# Tuning an antibody against a MarR-type protein

The target is an HTH MarR-type domain-containing protein, from a family known for helix-turn-helix transcriptional regulators. The site is a helical surface that brings together two stretches lying far apart in the sequence.

Target sequence, possibly one domain of the full protein: MESRDDLLKLENQLCFALVTAARNVVSIYRPVLDPLGLTHPQYLVMLALWEQSPRSLGELADELAMEPATLSPLVKRLEAQGRVSRTRRADDERVLDIALTADGMSLRARALEVPGQIMARVGMDAAQLAALRDGLAPFAGRRPD

Starting antibody Fv: VH: QVQLQESGPGLVKPSETLSLTCTVSGFFVALYAYHWVRQAPGKGLEWLGVIFLGDITEYNTPFTSRLTISVDTSKNQFSLKLSSVTAADTAVYYCARSELFAIAHWGQGTLVTVSS VL: EIVLTQSPDFQSVTPKEKVTITCRASQSVNKFLHWYQQKPDQSPKLLIKHATELESGIPSRFSGSGSGTDFTLTINSLEAEDAATYYCQQTLGEIETFGQGTKLEIK

In silico complex, binder last:
Amino acid sequence: MESRDDLLKLENQLCFALVTAARNVVSIYRPVLDPLGLTHPQYLVMLALWEQSPRSLGELADELAMEPATLSPLVKRLEAQGRVSRTRRADDERVLDIALTADGMSLRARALEVPGQIMARVGMDAAQLAALRDGLAPFAGRRPD
Amino acid sequence: QVQLQESGPGLVKPSETLSLTCTVSGFFVALYAYHWVRQAPGKGLEWLGVIFLGDITEYNTPFTSRLTISVDTSKNQFSLKLSSVTAADTAVYYCARSELFAIAHWGQGTLVTVSS
Amino acid sequence: EIVLTQSPDFQSVTPKEKVTITCRASQSVNKFLHWYQQKPDQSPKLLIKHATELESGIPSRFSGSGSGTDFTLTINSLEAEDAATYYCQQTLGEIETFGQGTKLEIK
Repeated sequence: MESRDDLLKLENQLCFALVTAARNVVSIYRPVLDPLGLTHPQYLVMLALWEQSPRSLGELADELAMEPATLSPLVKRLEAQGRVSRTRRADDERVLDIALTADGMSLRARALEVPGQIMARVGMDAAQLAALRDGLAPFAGRRPD
Repeated sequence: QVQLQESGPGLVKPSETLSLTCTVSGFFVALYAYHWVRQAPGKGLEWLGVIFLGDITEYNTPFTSRLTISVDTSKNQFSLKLSSVTAADTAVYYCARSELFAIAHWGQGTLVTVSS
Repeated sequence: EIVLTQSPDFQSVTPKEKVTITCRASQSVNKFLHWYQQKPDQSPKLLIKHATELESGIPSRFSGSGSGTDFTLTINSLEAEDAATYYCQQTLGEIETFGQGTKLEIK
């Protein structure tokens, strides 16, 4: 009887744990990213570009698991801040290429400190974070239809 | 609430290695960025280097061949070793911790004199 | 290396005056510019971080402005205890640098 009542408690629901964890993680990043002038979604865009630049908008959208319509305003804001440039590809104007500016590249050295500041705030080391990320693998990535 | 305190010999002979330790009281997190900064008598502040993530270092250019910064998490300490010292290395040495890219926590400083 | 040039090097000031100190970077440091106060025989103390943010516990008479290459520390209505040397620091580059310092003395 009590074990049946436990099944519906909010604190026992995986869906609630995942949604609240996601909100809380983004909230932990905010004070760390503010000096960089980045929101959390913008930080993800910058991470992808620091790994490889230039990238098409479509490639970024696929890698970040975002709709192009969601990603496009984020990129436009980064361009307005002078962190990226947007150009139509010369040999195919249907393709919008996103490239780091010198200013956007210069932030990379300081961004190297972000993971340590986050790990310190959550109280987890790199191994603990990796184990958590692996545990989330069933819920991540693209799913074949 | 974090406090930093430098320790080590106040006198070092030329050509030897200057070795200092910074003890961090309060919460020591090896993943924070820990700095060494020095100030020669009557002069300004000179940044020596930083260690963060426990093992990533950035050293000021003149010191890249002589400077080692390391962390001992079991003792809540990080250290400075500066080899082949000369009289020009005489200074007050500060250990420090940055947070959000600014150095908010400084030790009291310790004078190290390089003299025969 | 990013060079920070402070102005003036030295200023003799009267209490209650407004004081400005400038710091110019040889290239853009965005907002990675911080201000410190150092009194004789003391450690530096953070005043302003990220160009404009007042550090907790610092009196509101201190303020910072600027971005990119030109930055200013302002002391509105100077107090006697503000006699000190002031340094700017940039932390954008892999090599962090300090300005040469500005010494304020009270008349």

Everything said here about structures and outcomes comes from computation, not measurement. Heavy and light chain residues carry the prefixes H: and L:, while target residues have none. Numbering is sequential along each chain rather than following an antibody scheme.

The starting antibody met the target around V32 to L36 and S106 to A120. Each trial made one or two swaps in the best design so far, called the template, and was compared with it.

## The hydrophobic contacts of the heavy chain

Trial 1 combined H:F52L in CDR-H2 with H:L100T in CDR-H3, and computed binding went down sharply. H:F52 had rested against L112 and E113, while H:L100 had touched V32 and made a backbone hydrogen bond to Q117. The variant could not be placed reliably on the target. Both swaps removed hydrophobic surface, a plausible cause, but their effects could not be separated.

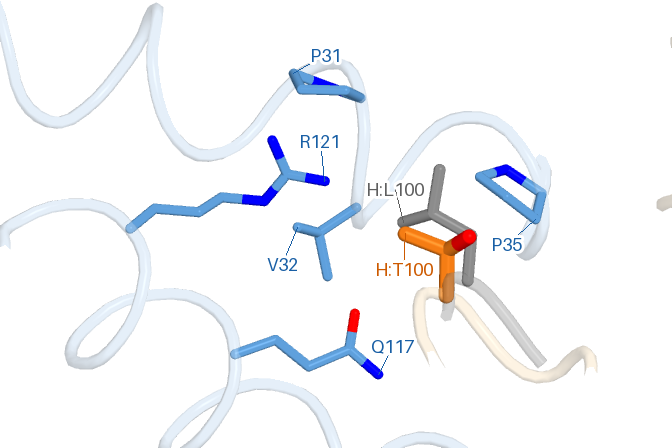
H:L100T near V32, P35 and Q117, with the old side chain in gray, the new one in orange and target residues in blue. These views use one predicted model apiece and draw its polar contacts as dashes; some don't hold up in repeat predictions, and the text doesn't count them.

Trial 2 made two swaps in CDR-H1, H:V29M and H:Y32F. The modelled interface deteriorated badly. Both original residues had leaned on A120. Methionine is longer and more flexible than valine, and phenylalanine lacks tyrosine's hydroxyl, but the predicted complex was too uncertain to show which difference mattered.

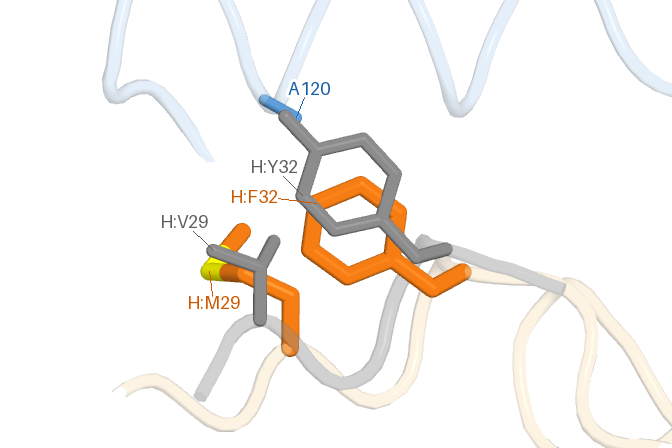
H:V29M and H:Y32F beside A120.

## The CDR3 loops around R110

With L:G93L in CDR-L3, trial 3 sent computed binding far down. The glycine had only grazed R110, and the leucine variant had no dependable binding geometry. A side chain here may have crowded or reshaped the loop in this template, though no contacts were available to confirm that.

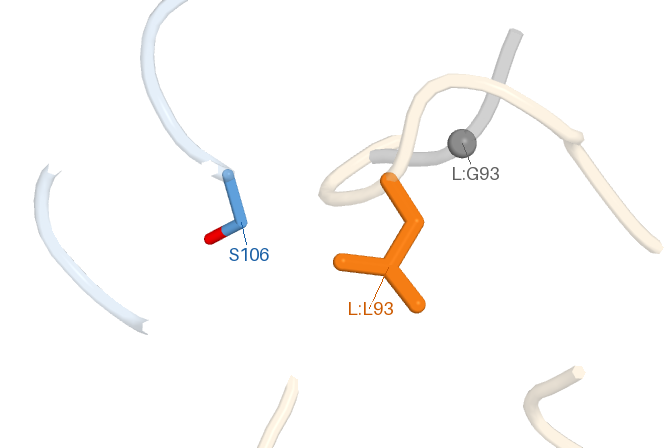
L:G93L with S106 nearby.

Trial 4 introduced H:F101Y in CDR-H3, and the modelled interface improved. Phenylalanine had sat among P35, L36, R110 and E113. Tyrosine kept all but L36, reached V32 and Q117, and hydrogen-bonded to the backbone of V32. Its hydroxyl probably gave an already well-seated ring a polar anchor. This variant became the template.

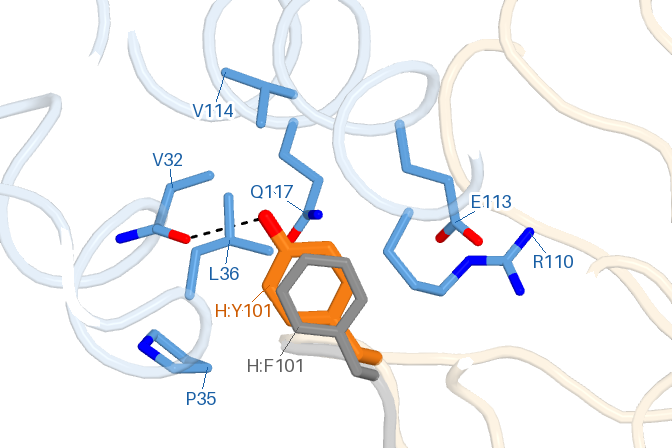
H:F101Y among V32, P35, L36, R110, E113 and Q117.

Trial 5 paired L:T91N with L:L92K in CDR-L3. Computed binding went up a great deal, and both swaps were carried forward. L:N91 kept the backbone hydrogen bond to R110 and also nestled against that residue. L:K92 stayed against S106, gave up leucine's contact with L107 and its backbone bond to R110, and formed a salt bridge with D103.

Meanwhile, R110 traded its salt bridge to H:E58 for one to L:E96, a pairing also present in the starting design, and L:E96 no longer sat close to the similarly charged E113. Better charge matching was a likely benefit, though neither swap could be credited alone.

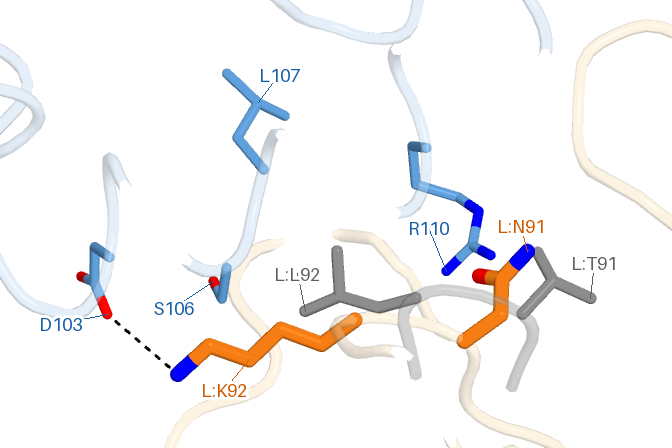
L:T91N and L:L92K with D103, S106, L107 and R110.

## The patch at G116 and M119

In trial 6, H:L53F in CDR-H2 left computed binding about level. Leucine had only brushed L112 and G116, whereas phenylalanine lay against G116 and M119. Elsewhere, H:L31 reached A120 and H:Y101 reached V114, but H:Y101 lost its contact with Q117, including a hydrogen bond present in this template. The gains and losses may have cancelled, and the swap was not kept.

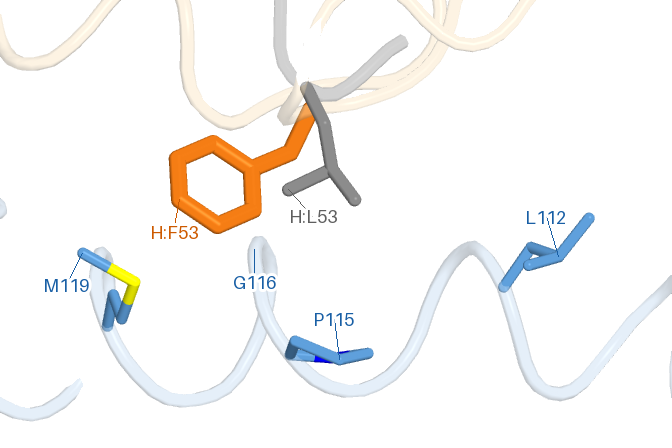
H:L53F beside L112, P115, G116 and M119.

Trial 7 tested H:L31F in CDR-H1, with no appreciable change in the modelled interface. The ring touched G116 and M119 just as leucine had. A glycine leaves an open spot on a helix for a hydrophobic group to cover, and leucine, which stayed, apparently covered it well enough.

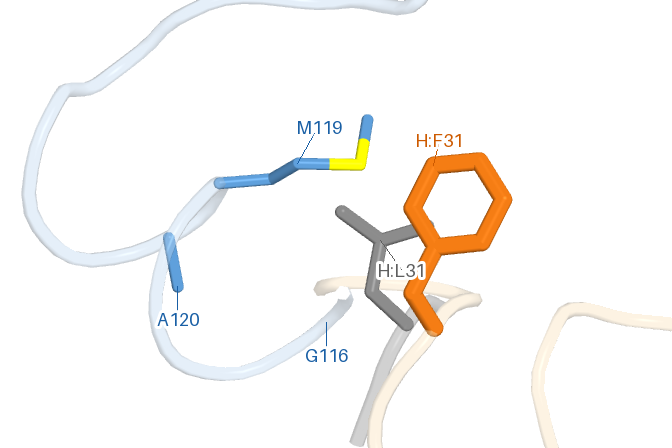
H:L31F with G116, M119 and A120.

## CDR-L3 and the first two heavy chain loops

The swap in trial 8 was L:N91Y, and computed binding went down. Tyrosine preserved asparagine's contacts with R110, and L:E94 gained one with A109. However, L:F32 came off R110, H:Y101 lost its hold on Q117, and L:E96 again sat near E113. The larger side chain seemed to unsettle its surroundings.

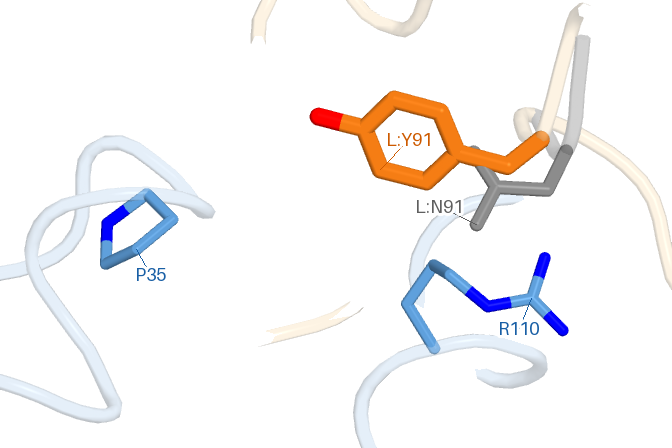
L:N91Y near P35 and R110.

Trial 9 put H:Y34K into CDR-H1. The modelled interface improved, making this the new template. Neither residue touched the target consistently, so direct contacts did not explain the result. The loops may have settled differently: H:L31 gained A120, H:Y32 gained Q117 and H:L53 gained P115, while H:Y101 let go of Q117.

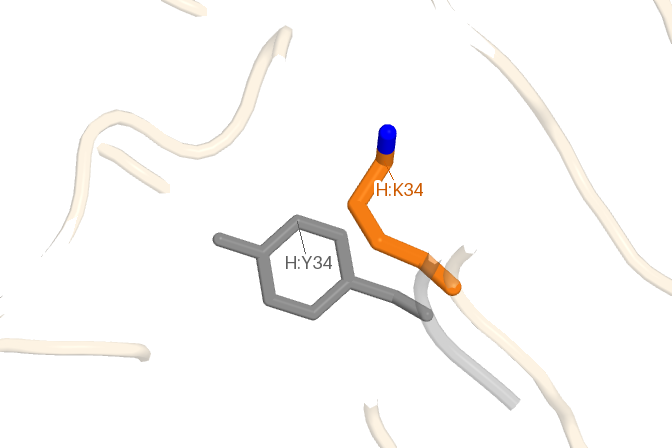
H:Y34K, with no target residue close enough to be drawn.

Trial 10 joined H:L53W to L:G93I, and computed binding held roughly steady, so the template stood. Tryptophan covered G116 and M119 in place of leucine's P115, and isoleucine retained the backbone hydrogen bond that L:G93 by then made to R110. Among other shifts, H:L31 lost G116 and H:I56 lost L112. Despite trial 3, then, glycine was not indispensable at L:93. The difference could lie in the side chain's shape, the newer template or the partner swap.

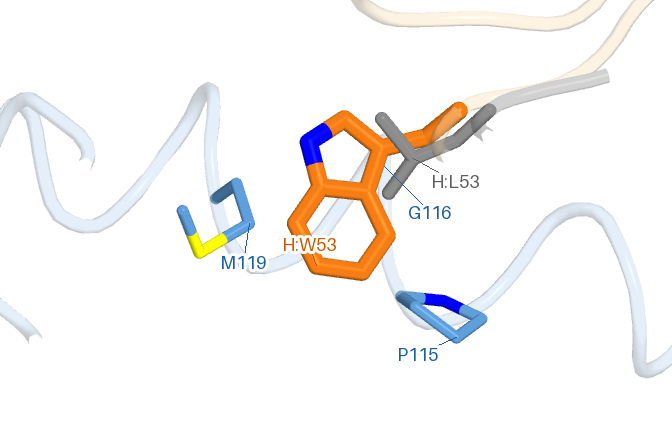
H:L53W beside P115, G116 and M119.

Under L:N91W, in trial 11, the modelled interface deteriorated. Tryptophan maintained the contacts with R110 and extended to E113, which also gained a hydrogen bond from H:S98. But the salt bridge between L:E96 and R110 disappeared. As with tyrosine, a big ring here appeared to cost R110 one of its other partners.

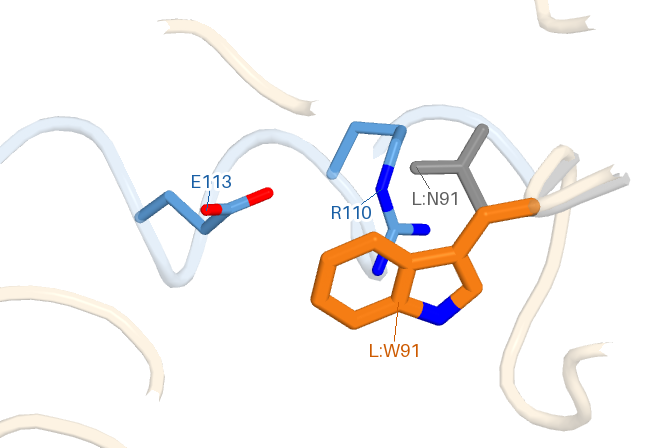
L:N91W with R110 and E113.

Trial 12 combined H:I56V in CDR-H2 with L:N91D. Computed binding dropped steeply. Valine still touched L112, although H:L31 lost G116. Aspartate added a salt bridge to R110 but also brought its negative charge close to E113. That repulsion, or the cost of burying a charge, may have outweighed the new bridge, and the smaller valine could also have contributed.

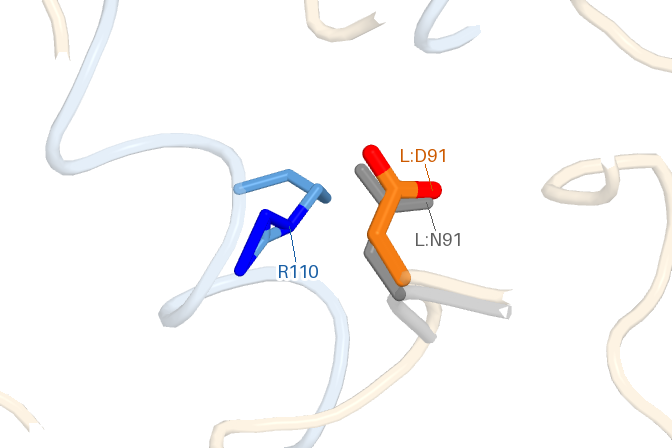
L:N91D beside R110.

Trial 13 brought H:Y101F together with L:K92Y, and the modelled interface fared about as well as the template's. Phenylalanine lost the hydrogen bond to V32 but kept the ring's other contacts and added V114. At L:92, tyrosine replaced the salt bridge with hydrogen bonds to D103 and S106, lying against both. Neither swap was adopted.

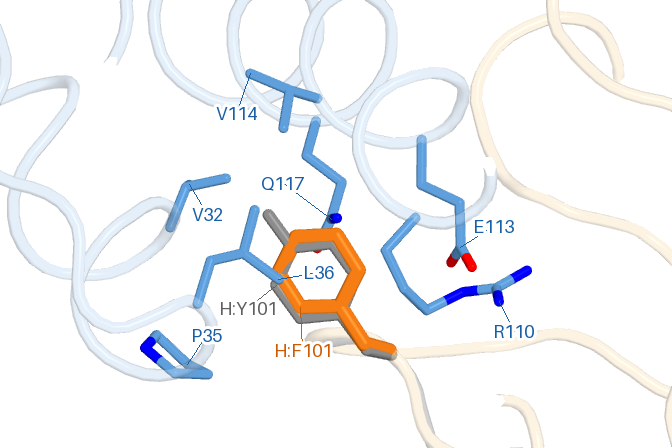
H:Y101F among V32, P35, L36, R110, E113 and V114.

In trial 14, L:K92Y alone left computed binding essentially unchanged. Tyrosine again bonded to D103 and S106, while H:I56 lost L112 and L:H50 lost P35. This polar edge of the site seemed to accept hydrogen bonds in place of a charge pair. Lysine remained in the template.

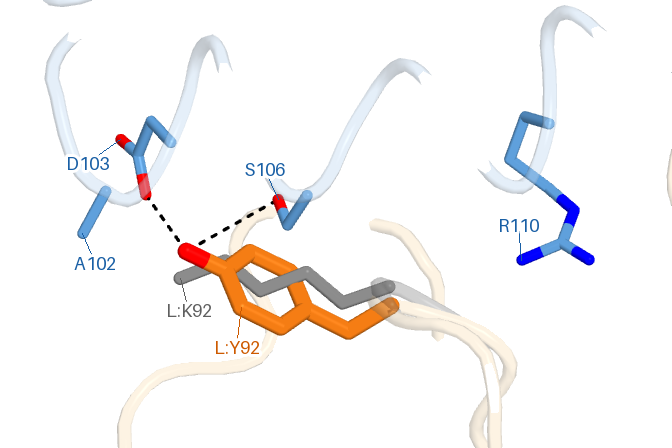
L:K92Y near A102, D103, S106 and R110.

Trial 15 coupled H:L53V with L:N91K, and the modelled interface deteriorated severely. Valine touched G116 instead of P115, and H:L31 lost G116. Lysine mirrored the aspartate of trial 12, forming a salt bridge with E113 while sitting near the positive R110. Either charge at L:91 thus met a like charge on the target. That suggested a neutral residue suits the spot, although both trials included a second swap.

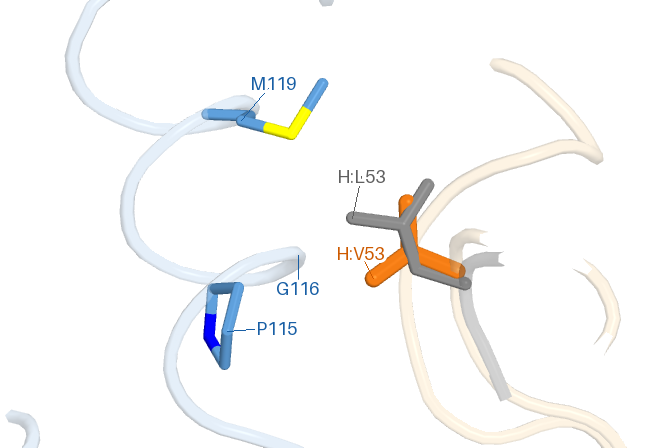
H:L53V with P115, G116 and M119.

## The rim and center of the heavy chain interface

Trial 16 made the swaps H:F28N in CDR-H1 and H:E58F in CDR-H2. Computed binding went up, and both entered the template. Neither residue at H:28 had a lasting contact with the target, and by this stage neither did H:E58. The new H:F58 settled onto A109 and L112. Covering that hydrophobic patch was the likeliest explanation, but the swaps were not tested separately.

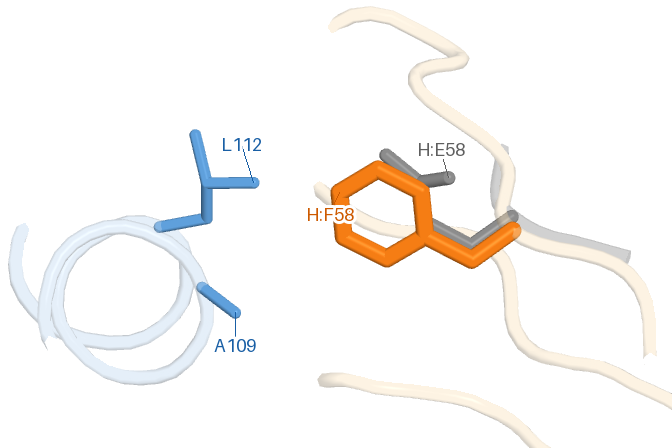
H:E58F beside A109 and L112.

Trial 17 applied H:Y101F on its own, and computed binding hardly moved, so tyrosine stayed. Once more the hydrogen bond to V32 vanished and a contact with V114 appeared. The hydroxyl that had helped in trial 4 seemed dispensable in this later setting, a reminder that a swap's value can depend on the rest of the design.

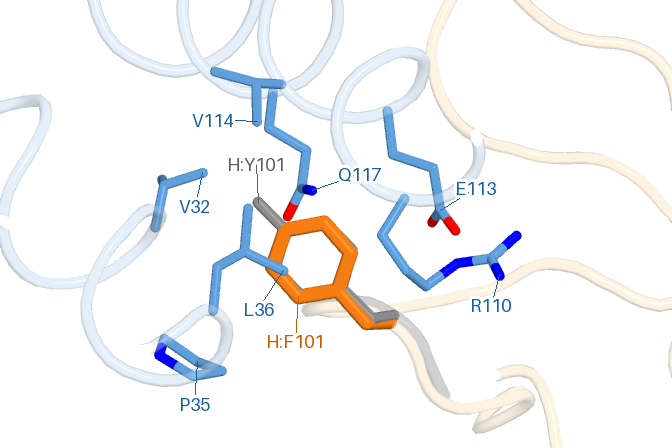
H:Y101F with V32, P35, L36, R110, E113 and V114 around it.

## The whole interface

The best design was the template from trial 16, with a confidently predicted interface and computed binding far above the start. It carried H:F28N, H:Y34K, H:E58F, H:F101Y, L:T91N and L:L92K.

Its sequence: VH: QVQLQESGPGLVKPSETLSLTCTVSGFNVALYAKHWVRQAPGKGLEWLGVIFLGDITFYNTPFTSRLTISVDTSKNQFSLKLSSVTAADTAVYYCARSELYAIAHWGQGTLVTVSS VL: EIVLTQSPDFQSVTPKEKVTITCRASQSVNKFLHWYQQKPDQSPKLLIKHATELESGIPSRFSGSGSGTDFTLTINSLEAEDAATYYCQQNKGEIETFGQGTKLEIK

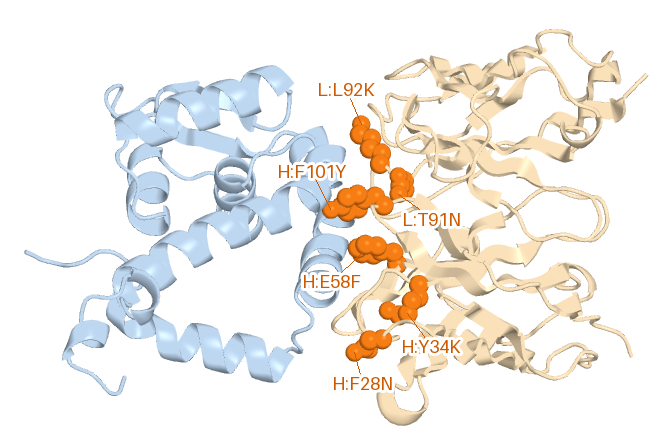
The final complex, with the target in pale blue, the antibody in pale orange and the side chains that differ from the start as orange spheres.

The predictions favored a binder that surrounded R110, with backbone hydrogen bonds from L:91 and L:93, a salt bridge from L:E96 and the ring of L:F32 alongside. An aromatic residue at H:101 spanned both stretches of the site, and in the later templates tyrosine and phenylalanine served about equally. The best designs had a compact, neutral asparagine at L:91 and, at L:92, a side chain able to bond with D103, either lysine or tyrosine.

Along the rest of the helix, the models favored hydrophobic cover: H:F52, H:I56 and H:F58 around L112, and H:L31 and H:Y32 around A120, with H:L100 linking V32 and Q117. Leucine sufficed at H:31 and H:53, where larger rings brought no clear gain. Lysine did better than tyrosine at H:34, apparently indirectly.

They argued against large rings at L:91 and, at least in the starting design, leucine at L:93. With less certainty, because the swaps came in pairs, they also disfavored either charge at L:91, shrinking H:F52 and H:L100 together, and combining H:V29M with H:Y32F.